The target is Centromere protein X from Euechinoidea.

Target sequence: MASTSTSSHEDITFKQGTIQRLLQKNFKEEKTKINKDALVLIVELSRIFVNEGACRSAQQAKSEQAMVVEPRHLEKVLPQLLLDF

Starting binder: GLTKEDYKAILKAAKDNIKDPDDPEDIITFVLVELHVKGFIGKSEGEELSEEDKKAVKKIYKNNPVDKKYPNTEDRKKAFKEIKKKLIEILKKQ

Predicted structure:
Amino acid sequence: MASTSTSSHEDITFKQGTIQRLLQKNFKEEKTKINKDALVLIVELSRIFVNEGACRSAQQAKSEQAMVVEPRHLEKVLPQLLLDF
Amino acid sequence: GLTKEDYKAILKAAKDNIKDPDDPEDIITFVLVELHVKGFIGKSEGEELSEEDKKAVKKIYKNNPVDKKYPNTEDRKKAFKEIKKKLIEILKKQ
């Protein structure tokens, strides 16, 4: 009945198949199956994580007086990002 | 610019933060970083990240939009931890 009007305003929606393949690559056992409910949650986690990573990377780039966010900015903030999340 | 070396360096840094390579929580965290970096850098080594996903990640990095549902770091941290907890519970029931 009620609309789930929390649709992403940024169009980020990783395909579940891609997430499943990446997870299978990183698990040691091929028998590991990721059900659909878990994949939905991982997509939401991915959206949150990318938004925060981009925010921190932009702050890092600004502190270095860089005009554009570059991979090195993400690399610098990644340890604290992983610790906080 | 963006290079393969940058991609590998970021993934190595994420891997160095994995405490237990068999722990689903740590594996999930690494996959989130991998998705993130593949989208941001746009280069892939054997992974199949769609052009739509790459574009979406680059757009977020370029525009850095405010997420109305989780407008600040503290809200994002709280939501992330709650969702991750639910995810781990689901994975343990399998």

All structures and binding outcomes here come from computational prediction, not from measurement.

What happens when binder helix 2 takes F to L at position 30 and E to H at position 34?

Result: Predicted binding is essentially unchanged, so the starting binder remains the baseline. F30 rests against target N26 and E34 against target L22. Their replacements only graze those residues, suggesting that neither original contact is essential.

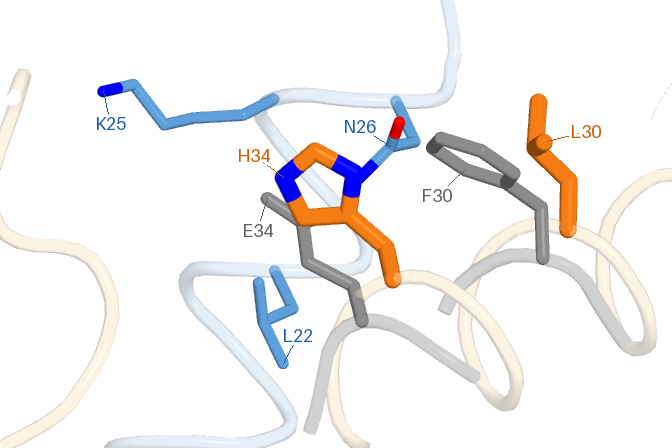
The swaps at 30 and 34 near target L22, K25 and N26, with old side chains gray, new ones orange and target residues blue. The close-ups each come from a single predicted structure, whose polar contacts are dashed; the discussion ignores those that don't recur across predictions.

How does a variant fare with V to P at position 31 in helix 2, plus D to Y at 53 and I to V at 60 in helix 3?

Result: The calculation has no preference, and the baseline stays. P31 keeps target L23 and adds N26, while Y53 leaves target F14. The shorter V60 gives up target I12, V50 and N51, at no evident net cost.

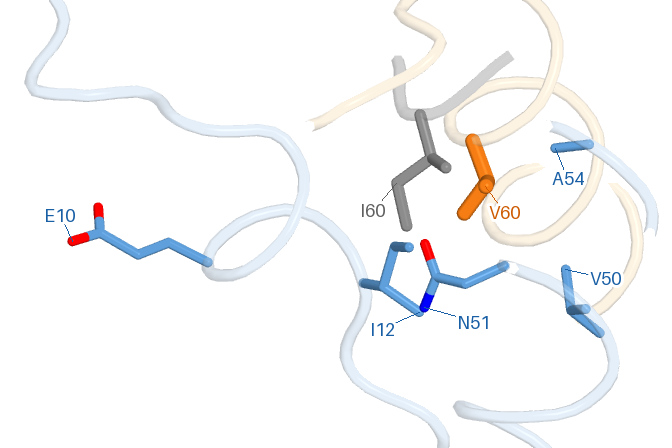
I to V at position 60, with target I12, V50 and N51.

What follows from I to S at position 41 in helix 2 and N to E at loop position 64?

Result: Predicted binding is stronger, and this variant becomes the baseline. Both I41 and S41 only brush target P71, and E64 loses faint contacts around target A54. The benefit may be indirect: binder I28 now meets target I42, and binder E34 hydrogen-bonds to target N26.

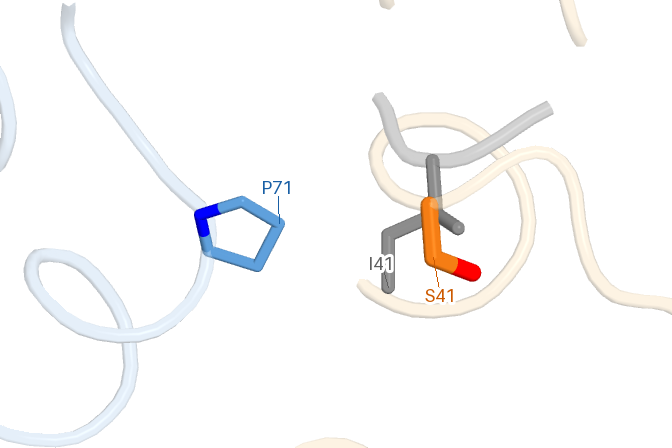
I to S at position 41, beside target P71.

What about D to P at position 6 (helix 1), I to S at 27 (helix 2), L to F at 49 (a loop) and A to M at 56 (helix 3)?

Result: The calculation disfavors this variant. P6 gains target P71, and M56 extends beyond target F14 to D11 and I12. However, S27 drops target N26 and F49 drops target T18, losses that may outweigh the gains.

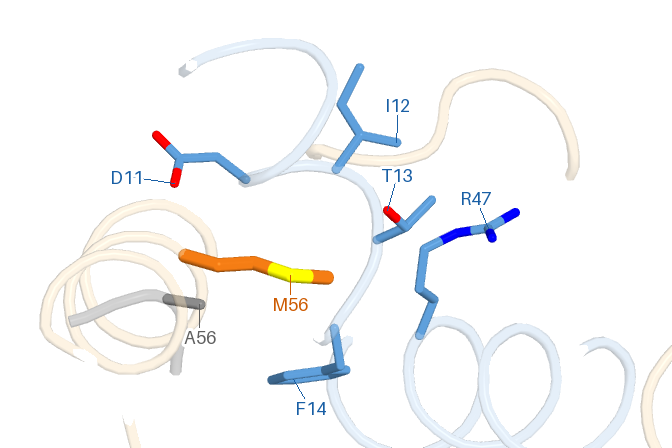
A to M at position 56, with target D11, I12 and F14.

How does the binder respond to H to Y at position 36 in helix 2 and K to Y at 77 in helix 4?

Result: Predicted binding is weaker. Y36 meets the same target V50, G53 and L74 as the histidine, and Y77 adds target D84 to F85. A larger ring at 36 may crowd its site, since nearby binder F40 loses target V69.

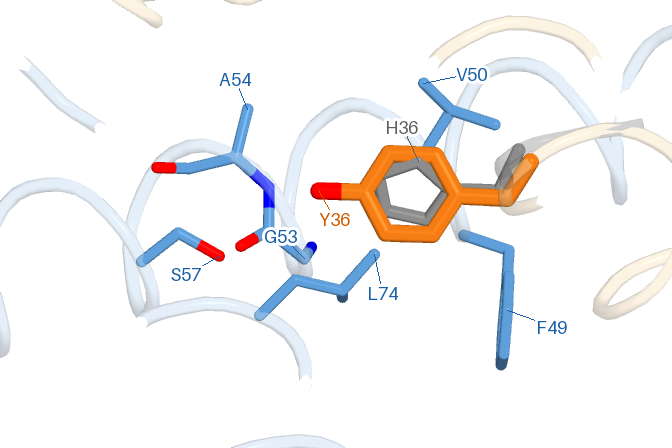
H to Y at position 36, among target V50, G53 and L74.

Within helix 4, what is the effect of D to A at position 75 and K to E at 86?

Result: The calculation is indifferent, and neither swap is kept. Position 75 stays clear of the target. E86 lies more closely against target L41 than the lysine does, to no apparent benefit.

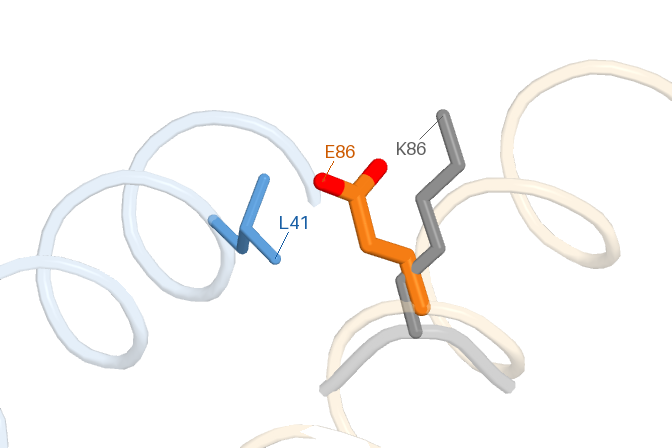
K to E at position 86, beside target L41.

What comes of E to S at position 52 in helix 3, with the loop swaps E to S at 64, K to Q at 69 and Y to K at 70?

Result: Predicted binding holds level, and the baseline stands. S52 loosens from target K15, while S64 gains target A54. Q69 forfeits a salt bridge to target E44, and K70 loses target E44 and I48, so these loop contacts appear dispensable.

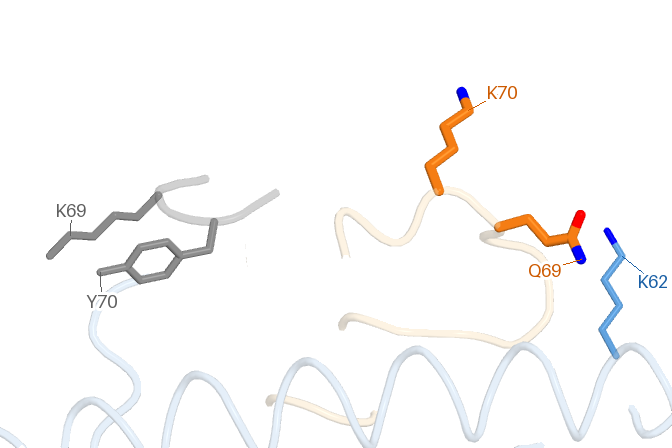
The swaps at 69 and 70 with target K62, the old binder overlaid on the new pose.

How do A to V at position 79, F to L at 80 and K to G at 86 in helix 4 fare alongside Q to R at terminal position 94?

Result: The variant is strongly disfavored by the calculation. F80 spans target L45, I48, F49 and F85, whereas L80 loses L45 and F49, plausibly underfilling this hydrophobic patch. V79 and G86 lose only faint contacts, though glycine can destabilize a helix. R94 drops a hydrogen bond to the target K33 backbone.

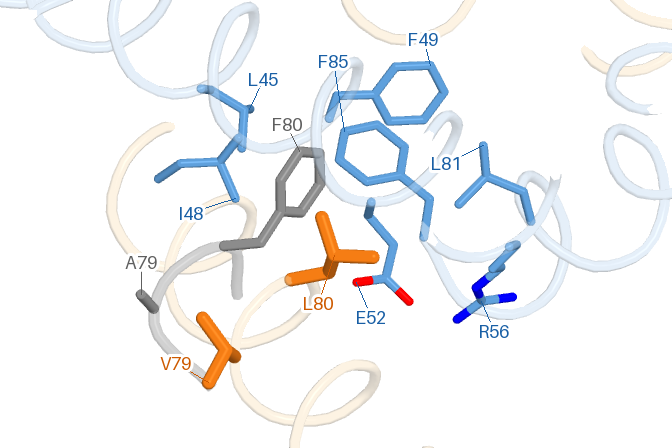
The swaps at 79 and 80, with target L45, I48, F49 and F85.

What if helix 2 takes H to M at position 36 and F to Y at 40, while helix 4 takes L to V at 87?

Result: Predicted binding is about the same, leaving the baseline in place. M36 trades target G53 for F49. Y40 loses target L74 but hydrogen-bonds to the target backbone at V69 and E70. V87 releases target A38 and retains L41 and I42.

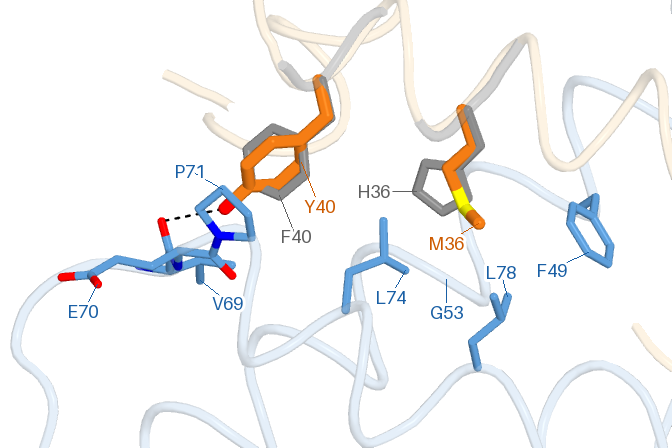
The swaps at 36 and 40, with target F49, V69, E70 and L74.

What is the outcome of D to R at position 6 in helix 1 and R to F at 76 in helix 4?

Result: Predicted binding is far weaker. R6 gains a salt bridge to target E75. F76 still touches target I48, N51 and E52 and adds F85, but cannot form the arginine's salt bridge to E52. Leaving that acid against a nonpolar ring is a likely cost.

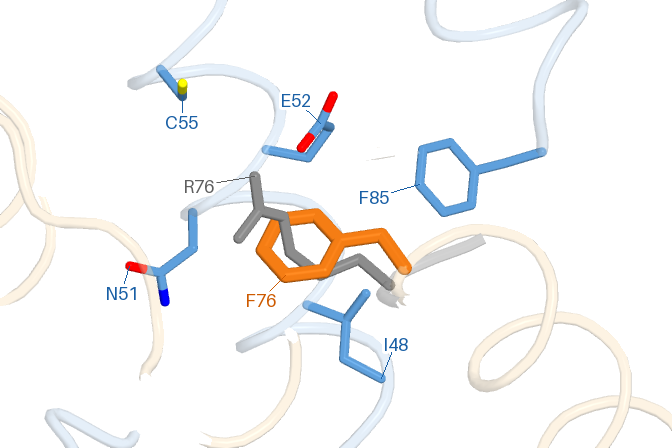
R to F at position 76, near target I48, E52 and F85.

How does a variant fare with Y to F at position 61 (helix 3), V to E at 66 and K to Y at 68 (a loop), and R to Q at 76 (helix 4)?

Result: The calculation strongly disfavors it and cannot place the binder reliably, so new contacts are unknown. In the baseline, Y61 touches target A54, S57 and V69, while V66 and K68 contribute little. Removing the charge that pairs with target E52 again makes position 76 a suspect.

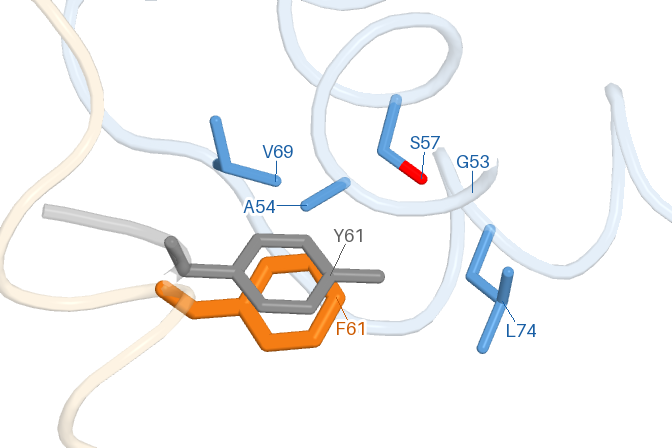
Y to F at position 61, with target A54, S57 and V69.

What do F to I at position 30 in helix 2 and Y to N at loop position 70 bring?

Result: There is no real change in predicted binding, and both are dropped. I30 retreats from target N26. N70 loses the tyrosine's hydrogen bond to target E44 and its contact with I48. Again, neither ring seems necessary.

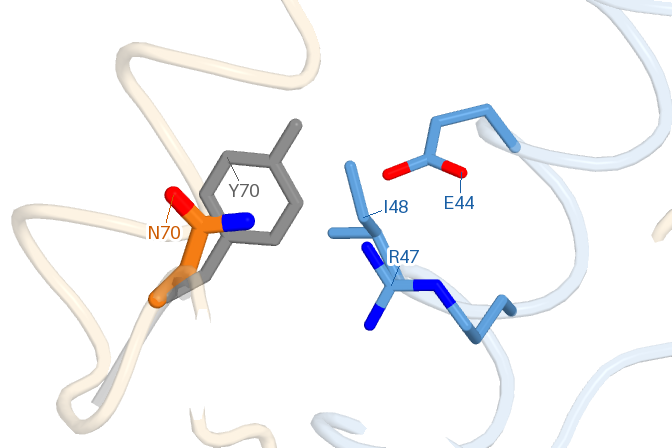
Y to N at position 70, near target E44 and I48.

What happens with H to L at position 36 (helix 2), P to G at 65 (a loop) and K to E at 86 (helix 4)?

Result: This variant is favored by the calculation and becomes the baseline. L36 adds target F49 to V50, G53 and L74, a nonpolar site that should suit leucine. G65 may free the loop, as binder E64 now forms a salt bridge with target K62. E86 leans on target L41, as in an earlier neutral variant.

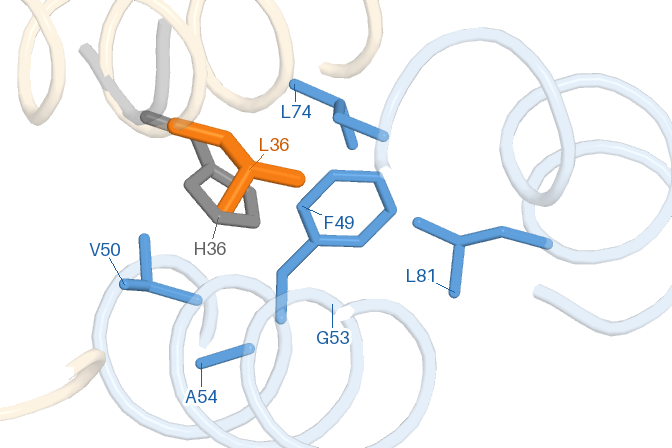
H to L at position 36, among target F49, V50 and L74.

What follows from F to M at position 30 in helix 2, with E to D at 52 and D to R at 53 in helix 3?

Result: Predicted binding weakens. M30 only skims target N26. D52 loses a salt bridge to target K15, and R53 abandons target F14 and the hydrogen bonds to T18 and the K15 backbone. A short acid probably suits this spot better than a long cation.

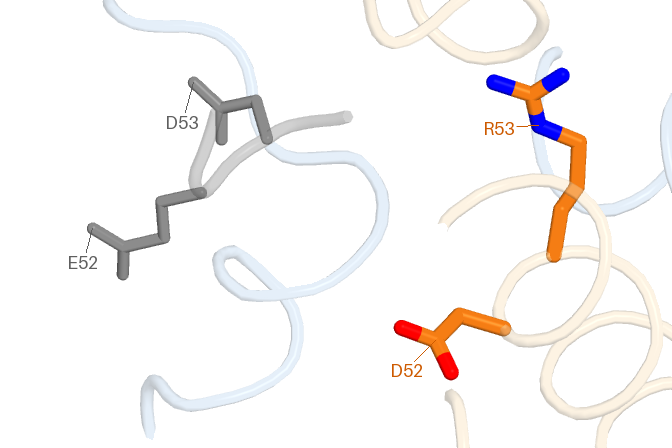
The swaps at 52 and 53, the old binder overlaid on the new pose, with no target residue near enough to draw.

How about V to E at position 57 (helix 3), D to G at 67 (a loop) and L to F at 87 (helix 4)?

Result: The calculation disfavors the combination. E57 brings a charge against target F14 and V50, a probable mismatch. G67 loses a salt bridge to target R47 and a hydrogen bond to N51. F87 adds bulk while meeting the same target A38, L41 and I42.

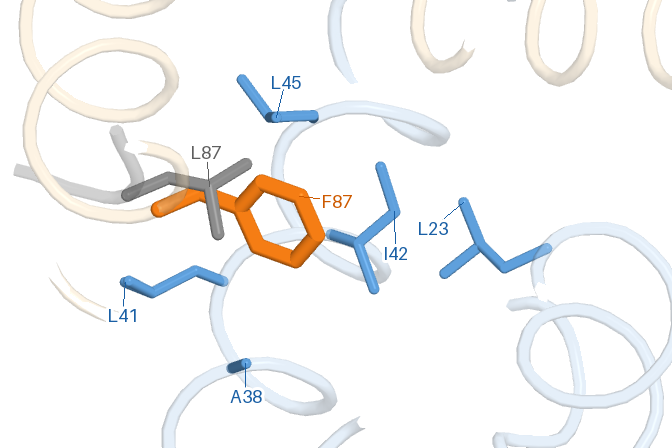
L to F at position 87, with target A38, L41 and I42.

What is the effect of I to M at position 60 and N to D at 63 (helix 3), G to S at 65 (a loop) and L to K at 87 (helix 4)?

Result: Predicted binding is weaker. M60 preserves contact with target I12, V50 and N51, and D63 and S65 shed only light contacts. K87 leaves target A38, L41 and I42 altogether, probably because this hydrophobic patch cannot accommodate a charge.

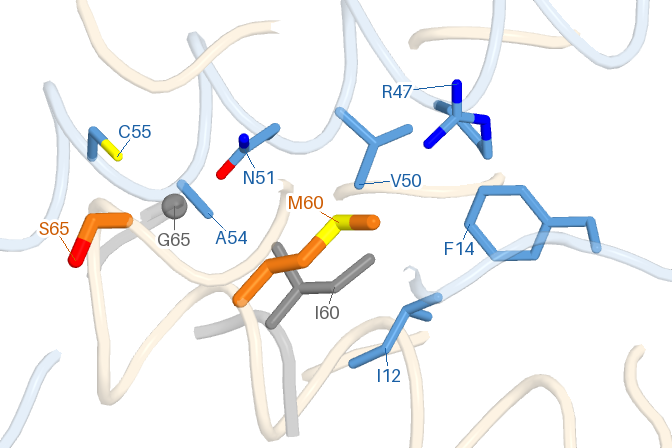
The swaps at 60 and 65, with target I12, V50, N51 and A54.

What if helix 3 takes D to F at position 53 and I to F at 60, and helix 4 takes E to F at 86 and I to Y at 90?

Result: The variant is disfavored by the calculation. F53 moves from target F14, K15 and T18 to V50 and A54, and F60 from target I12 and V50 toward C55, suggesting that the rings displace helix 3. F86 keeps target L41, while Y90 hydrogen-bonds to target N35 but loses D37.

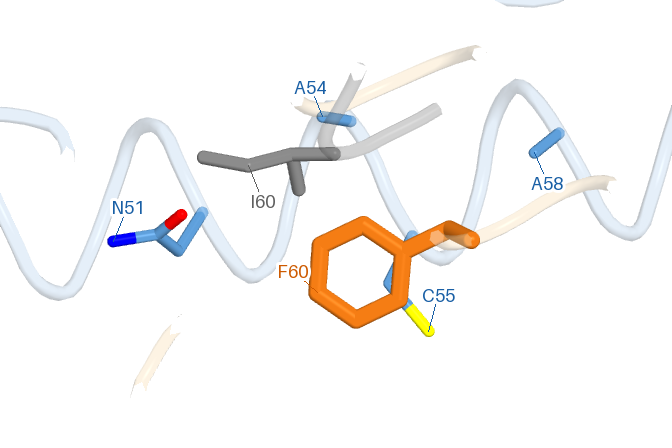
I to F at position 60, with target N51, A54 and C55, the old binder overlaid on the new pose.

How do D to E at position 6 (helix 1), I to V at 90 (helix 4) and Q to F at terminal position 94 fare?

Result: Predicted binding comes out weaker. E6 reaches target P71, and V90 exchanges target N35 for A38. F94 touches target N35 but loses the hydrogen bond to the K33 backbone, which may help secure the binder's tail.

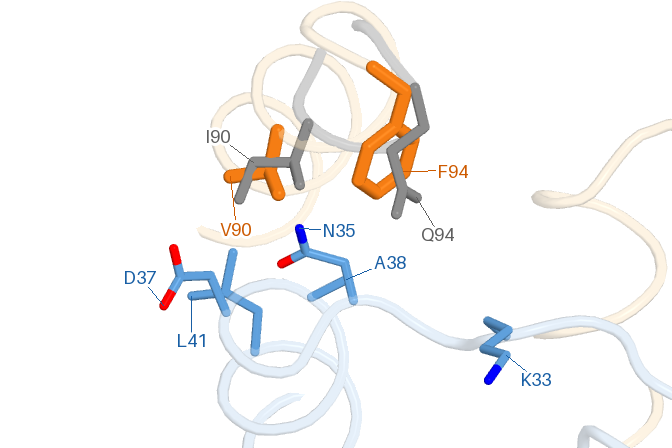
The swaps at 90 and 94, with target K33, N35 and A38.

What comes of I to L at position 18 (a loop), L to A at 32 (helix 2), Y to F at 61 (helix 3) and L to A at 87 (helix 4)?

Result: The calculation favors this variant, making it the baseline. Position 18 stays off the target, and F61 keeps target A54 and V69. A32 releases target L45, which binder I28 picks up, and A87 releases target A38 while retaining L41 and I42. Smaller side chains may let the helices settle better, though no swap is isolated.

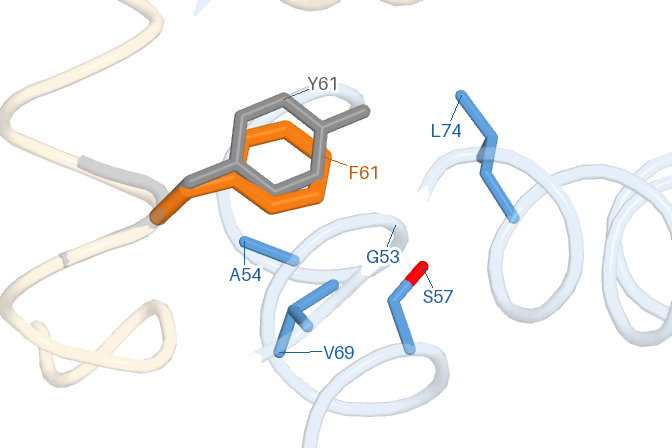
Y to F at position 61, with target A54 and V69.

This last baseline is the best overall, with a confidently modelled interface and far stronger predicted binding than the start.

Final binder: GLTKEDYKAILKAAKDNLKDPDDPEDIITFVAVELLVKGFSGKSEGEELSEEDKKAVKKIFKNEGVDKKYPNTEDRKKAFKEIKKEAIEILKKQ

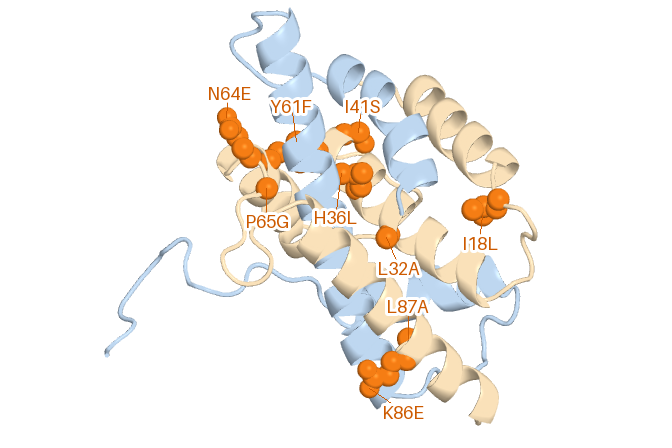
The final complex, target pale blue and binder pale orange, with side chains that differ from the start as orange spheres.

Because the swaps come in groups, the lessons are inferences. The predictions favor a hydrophobic core: binder L36 against target F49, V50 and L74, an aromatic at 40 beside target P71, F80 across target L45, F49 and F85, and V57 and I60 around target V50. Alanine suffices at 32 and 87.

Among polar contacts, they most clearly favor binder R76 paired with target E52. They more tentatively support binder D53 at target K15 and T18, and Q94 at the target K33 backbone. Binder positions 30 and 70 appear tolerant.

The predictions argue against removing the charge at binder position 76, shrinking 80, placing charges at 57 or 87, or putting bulky rings at 36, 60 or 87.